Changing a nanobody against a DUF4258 protein

The target is a DUF4258 domain-containing protein from Actinomycetes, or possibly one domain of it. Its site is a surface of beta strands bordered by loops. The binder is a 118-residue nanobody, and both chains are numbered sequentially, without an antibody numbering scheme. All structures and binding outcomes here come from a prediction model, not from laboratory measurement.

Target sequence: MRIHLGLVTATPSVERKLRSKHRGLTLADVRAAIQWPAVCASAWDDHPEYGRRLMAIGNDGRGEIVCYLTPIPYWDEDADTWALRTAWRL

Starting nanobody: EVQLQESGGGLVQAGGSLRLSCAASGSLSKYDLMGWYRQAPGKQREVVAVIFITGAILYVDSVKGRFTISRDNAKNTVYLQMNSLKPEDTAVYYCNVRRIGAPGTAEWGKGTLVTVSS

Here is the predicted structure of the unmutated complex.
Amino acid sequence: MRIHLGLVTATPSVERKLRSKHRGLTLADVRAAIQWPAVCASAWDDHPEYGRRLMAIGNDGRGEIVCYLTPIPYWDEDADTWALRTAWRL
Amino acid sequence: EVQLQESGGGLVQAGGSLRLSCAASGSLSKYDLMGWYRQAPGKQREVVAVIFITGAILYVDSVKGRFTISRDNAKNTVYLQMNSLKPEDTAVYYCNVRRIGAPGTAEWGKGTLVTVSS
């Protein structure tokens, strides 16, 4: 069961947070780092409060980006489409 | 702030093993992300394996099941055990530490060459 980040999506609220609180980070930057065909490292994270999320780290050509995602739909670990929850440029 | 020194690289036949070490000149306690990256000739540096201060570990798919990252906090050292090596693993391997949310805190080692012959 391999993770495939075929399409990374974000709500307007998440995009605003990244721009205003995460040093101008954009969805395009995150996609360049982790969305197929980009090569990224990933693992599931089972947070006691926030639940199961995928952690991923990749490089958008300017440096590393770390992020958390949930599949769409949320129960489908074989999903092609993923919702970005948050991200940081490293 | 700290200086990183990689060791353990070299020439190995396919199927062999190597253990890389990254010794830090001081405490790693202020960094929350540590790991190994590699750069093959003509390619962009890519993540191989990282470990968070919380203990969470991430691997790139191409090395899952073959490579193991670990750390020894008492020795300020990060390790990469590389088993079942393939020619595709040939690259300069770099150690890096950093603090998430604090750009400019990244420290890089000078790299150690791993060559895997068929």

At the start, the binder's CDR2 loop lies against target strand residues including A41, S42, A43, M55 and I57, while its CDR3 reaches the target's R23, E64, W88 and L90. Each variant is made from the current lead, initially the starting nanobody, and compared with it. Changes always refer to binder residues.

1. Is the variant with L28I and R99N expected to keep, gain or lose binding? It is likely to gain. Position 28 in CDR1 and position 99 in CDR3 make no lasting contact with the target before or after, so contacts do not explain the gain, and neither change can be credited alone. Both are carried forward in the new lead.

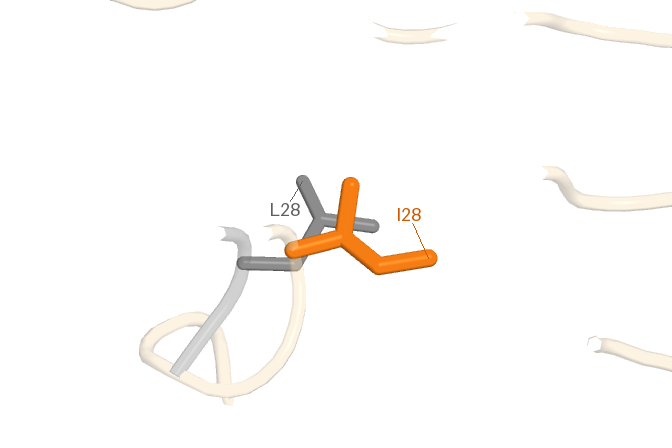
L28I, with no target residue near enough to draw; close-ups show old side chains in gray, new ones in orange and target residues in blue. Only one of the repeated predictions is pictured each time, with dashes for its possible hydrogen bonds; the text counts only contacts that most of the models share.

2. If I100L were built, would it beat the current lead? Probably not; it is predicted to fall far short. In CDR3, I100 rests against the target's W88 and L90, but with leucine the model cannot place the binder reliably. Since the two side chains are equally large and similarly hydrophobic, the patch seems to favor isoleucine's particular shape. I100 stays.

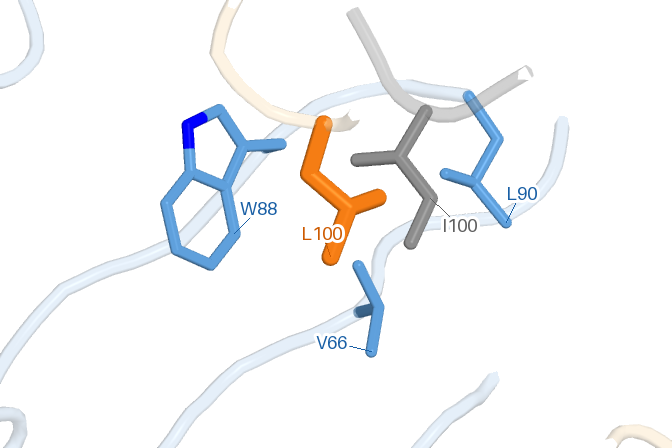
I100L beside target V66, W88 and L90.

3. Are A56V and L58F together bad news for binding? Yes, very bad, according to the prediction. In the lead's CDR2, A56 contacts target M55, and L58 spreads over target A41, S42, A43, M55 and A56. The variant has no dependable binding position. A phenyl ring may fit poorly where leucine sits, but the two changes cannot be separated, and both are dropped.

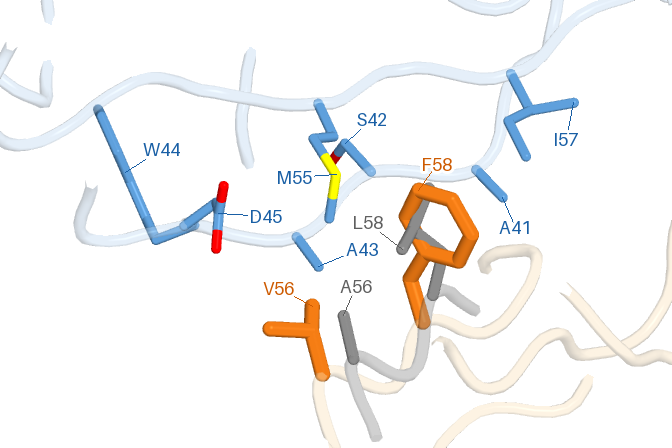
L58F and A56V near target A41, S42, A43, D45, M55 and I57.

4. Would ordering V50M with L58I give a better binder? No, a predicted worse one. In CDR2, M50 leans on target I57, which V50 only grazes, while I58 retains most of leucine's partners, trading target A56 for I57. Binder A56 gains target D45, but the framework suffers: Q44 loses its hydrogen bond to the backbone of target N59, R45 its salt bridge with target E64, and V47 its contact with target A41. Those losses may outweigh the local gains, and neither change is kept.

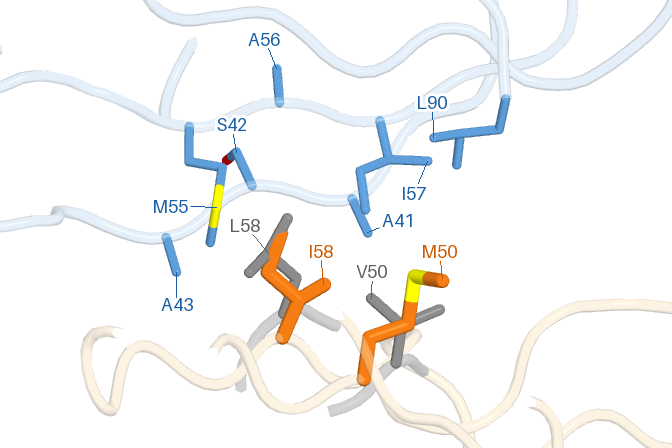
L58I and V50M near target A41, S42, A43, M55, I57 and L90.

5. What is the call on A56S with I57E: keep, cut or indifferent? Cut; predicted binding worsens. Binder A56 rests on target M55, whereas S56 merely brushes M55 and D45. Binder position 57 hardly reaches target A43 with either side chain. The framework links to target N59 and E64 disappear again, as does binder L58's contact with target A56. Added polarity may suit this part of CDR2 poorly, though either change could be responsible.

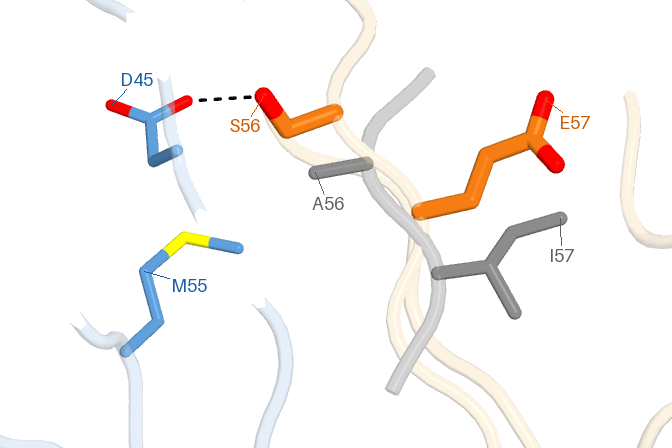
A56S and I57E with target D45 and M55.

6. Should L33R keep, gain or lose binding? It is likely to lose a great deal. L33, in CDR1, meets the target's L90 in a hydrophobic contact, and with arginine no convincing complex emerges. Burying a long, charged side chain against a nonpolar surface is costly, which may be the reason. The lead keeps L33.

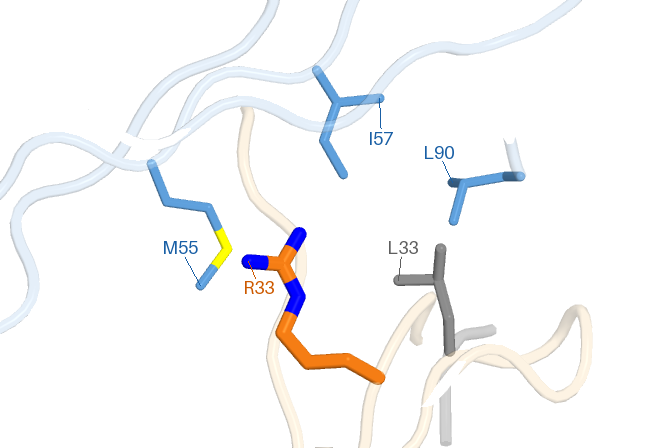
L33R beside target M55, I57 and L90.

7. Would a nanobody carrying F52T outdo the current lead? Most likely, yes. In CDR2, F52 contacts target M55 and V66, while the smaller T52 retains only M55. Binder V47 also leaves target I57, binder L58 leaves target A56, and binder Y59 loses its backbone hydrogen bond with target S42. These losses do not explain a gain; perhaps removing the bulky ring lets the binder settle more comfortably. T52 joins the lead.

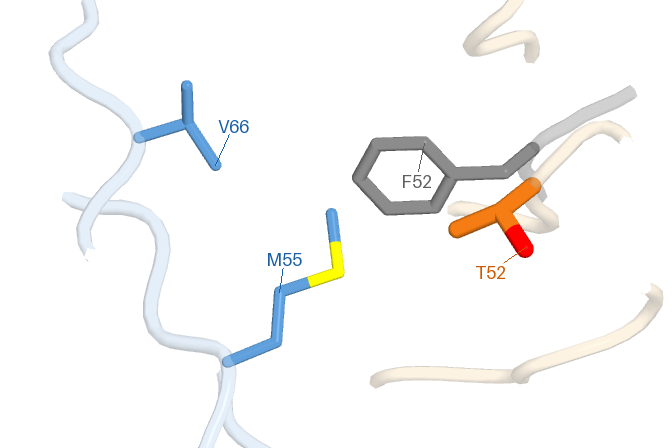
F52T beside target M55 and V66.

8. Does G101V spell trouble for binding? Yes, the model predicts a large loss. G101 in CDR3 just skims the target's W88, and with valine the binder's placement becomes uncertain. Glycine takes little room and allows backbone angles that valine resists, so crowding or a distorted loop could be the cause. G101 remains.

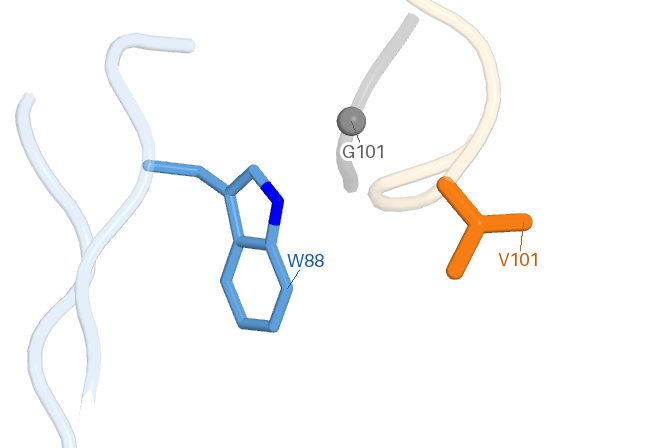
G101V near target W88, with the two models superimposed.

9. Would A102N be a better binder to order? No, it is expected to be far worse. Neither side chain at this CDR3 position holds a contact with the target, yet the binder shifts. Its D32 now hydrogen-bonds to target H47, and its L33 moves from target L90 to M55. Its Y37 leaves target E64, and its Q44 loses the bond to target N59. The effect is presumably indirect, perhaps through loop shape, and A102 stays.

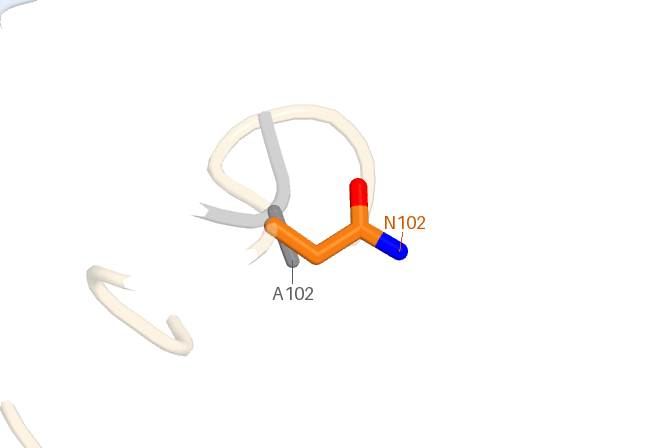
A102N in superimposed models, with no target residue near enough to draw.

10. Keep, cut or indifferent on A56G with I100F? Cut; computed binding falls sharply. In the current lead, binder A56 only brushes target D45, while I100 nestles against target V66 and W88. The model finds no trustworthy arrangement for the variant. Phenylalanine may miss the shape needed at 100, as leucine seems to, but glycine could also loosen CDR2, so the blame cannot be assigned.

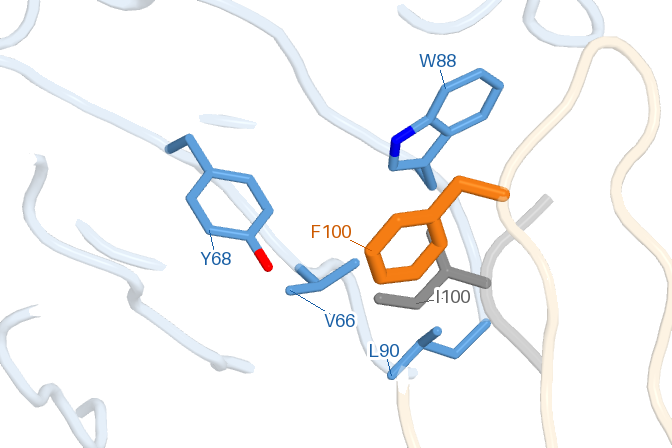
I100F beside target V66, Y68, W88 and L90.

11. Is A56L expected to hold, gain or lose binding? It is likely to gain. Where alanine scarcely reaches target D45, leucine sits against target A43, D45 and M55, and binder I100 regains target L90. The longer hydrophobic side chain appears to fill space that alanine leaves open on the strands. L56 is carried into the new lead.

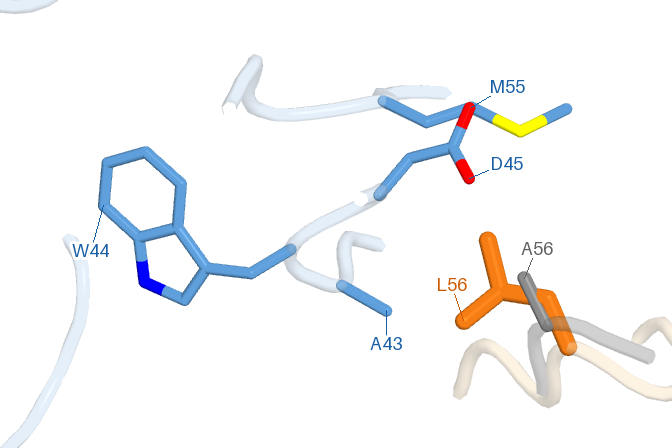
A56L beside target A43, W44, D45 and M55.

12. If T105L were made, would it beat the current lead? Probably not; the two are predicted to be about even. This CDR3 position has no persistent contact with the target as threonine or leucine, so the added hydrophobic surface apparently has nothing to cover. The lead retains T105.

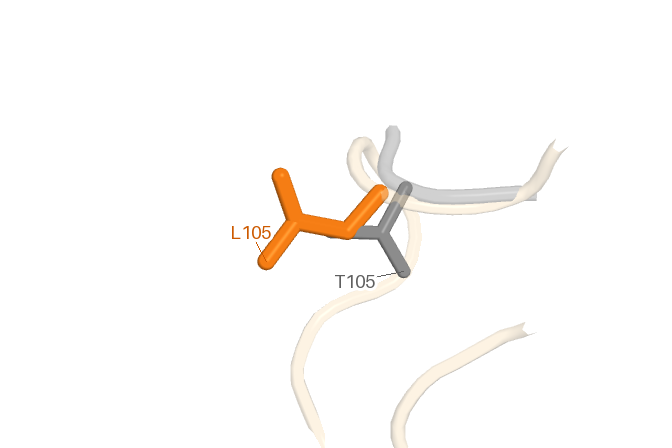
T105L, with no target residue near enough to draw.

13. Is I57L bad news for binding? It is predicted to be neither good nor bad. In CDR2, binder I57 grazes target A43, and L57 grazes S42 as well. Binder Y59 recovers its backbone hydrogen bond with target S42, while binder Q44 and R45 lose their bonds to target N59. The exchange may roughly balance, and the change is not adopted.

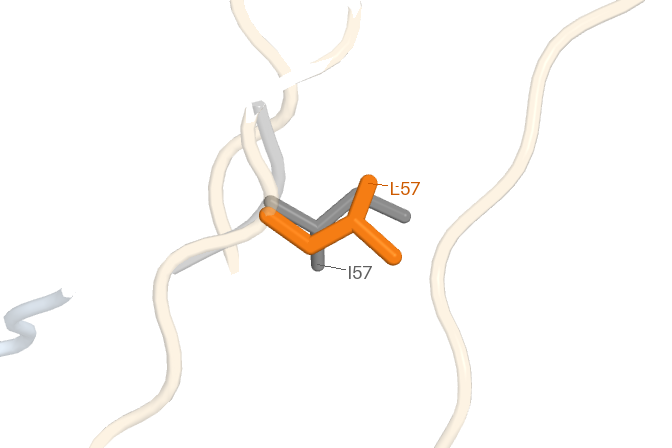
I57L, with no target residue near enough to draw.

14. Would ordering L58Y improve on the current lead? No, the model expects a far worse binder. L58 covers target A41, S42, A43, M55 and I57. With tyrosine the binder docks differently, Y58 touching target I57 and hydrogen-bonding to target E64. The large ring probably cannot fit leucine's place, and the new bond does not appear to compensate. L58 stays.

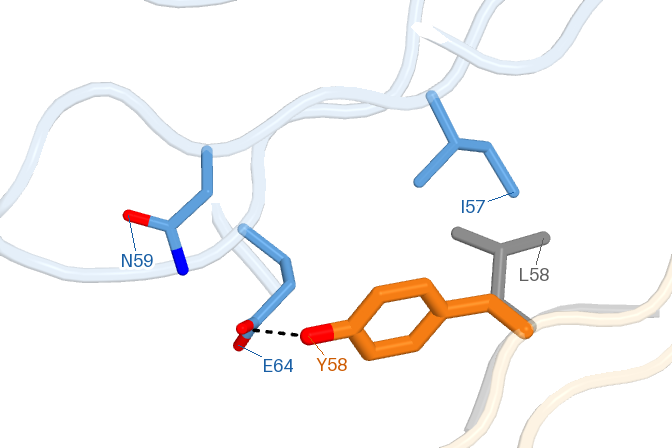
L58Y with target I57, N59 and E64, in superimposed models.

15. What is the call on L58I alone? Cut; predicted binding is far worse. Isoleucine keeps target A41, S42, A43 and M55 but loses target I57. In the binder's framework, V47 and V60 leave target C40, and D61 loses its salt bridge with target R2. Branching closer to the backbone may alter how the binder sits. This suggests that L58I contributes to the loss in variant 4, although the lead differs there.

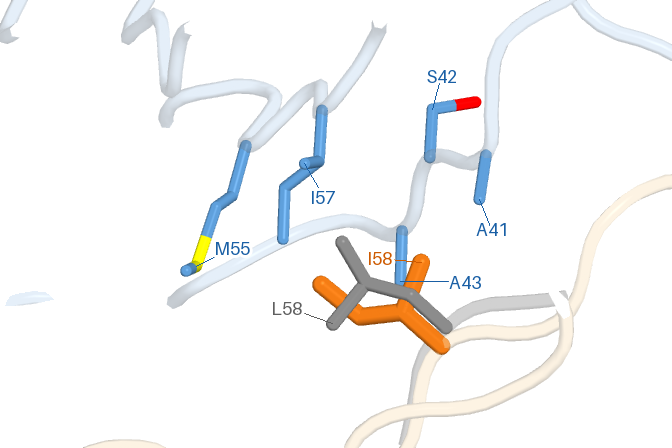
L58I beside target A41, S42, A43, M55 and I57.

16. Should L33K with L56H keep, gain or lose binding? The pair is likely to lose heavily. Binder L33 now contacts target I57, and binder L56 contacts target A43, D45 and M55; with both replaced, the model cannot settle on a complex. Each change puts a polar group on a largely nonpolar surface. That fits the L33R result, but neither change is isolated here, and both leucines remain.

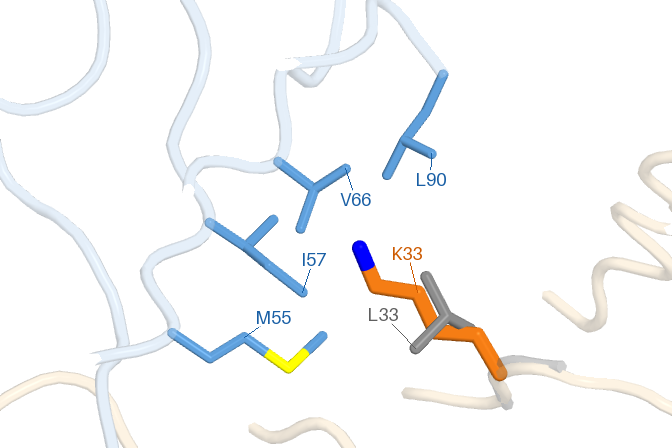
L33K near target M55, I57, V66 and L90, with the two models superimposed.

17. Would Y59M, once built, beat the current lead? Probably not; it is predicted to fall short. Either side chain at this CDR2 position only skims target C40, A41 and S42. Binder L58 trades target I57 for A56, binder V60 gains target A41, and binder R45 loses its salt bridge with target E64. Tyrosine may therefore help indirectly, by positioning its neighbors, and it stays.

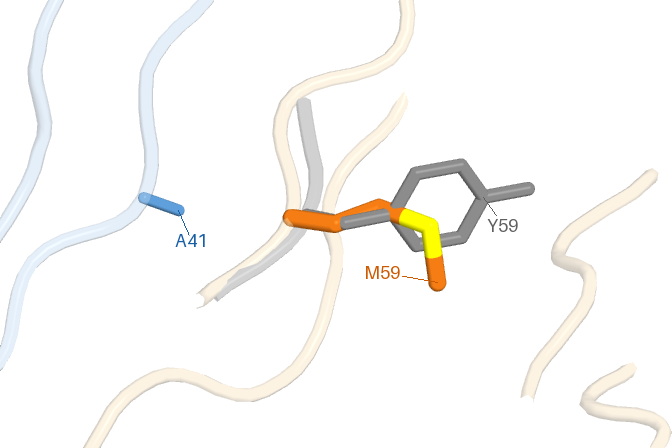
Y59M beside target A41.

The best design overall is variant 11, which carries L28I, F52T, A56L and R99N. It is predicted to bind far better than the starting nanobody, and its interface is modelled with confidence.

Final nanobody: EVQLQESGGGLVQAGGSLRLSCAASGSISKYDLMGWYRQAPGKQREVVAVITITGLILYVDSVKGRFTISRDNAKNTVYLQMNSLKPEDTAVYYCNVRNIGAPGTAEWGKGTLVTVSS

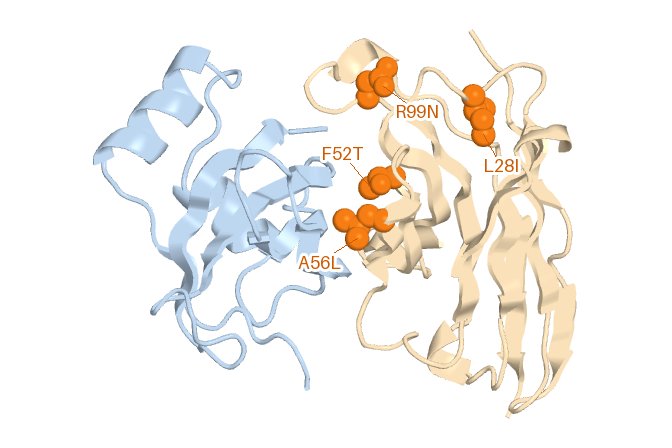
The final complex, with the target in pale blue, the binder in pale orange and side chains that differ from the start as orange spheres.

The predictions favor closely fitted hydrophobic side chains against this target. Binder position 58 calls for leucine over target A41, S42, A43, M55 and I57, and position 100 for isoleucine against target V66, W88 and L90. Leucine also suits binder position 56, beside target A43, D45 and M55, and position 33, against target I57. At binder position 52, the smaller threonine is preferred to phenylalanine next to target M55.

Polar links surround this core: binder R45 and R98 pair with target E64, binder D61 pairs with target R2, and binder Q44 and R45 hydrogen-bond to target N59. These binder residues are never varied, so their individual worth is unknown. Binder I28 and N99 are favored as a pair despite lacking lasting contacts, while positions 57 and 105 accept leucine without predicted benefit.

The predictions argue against swapping leucine and isoleucine at binder positions 58 and 100, against aromatic rings there (most clearly tyrosine at 58), and against positive charge at 33. They also favor leaving the binder's Y59, G101 and A102 in place, even though these make little or no contact with the target.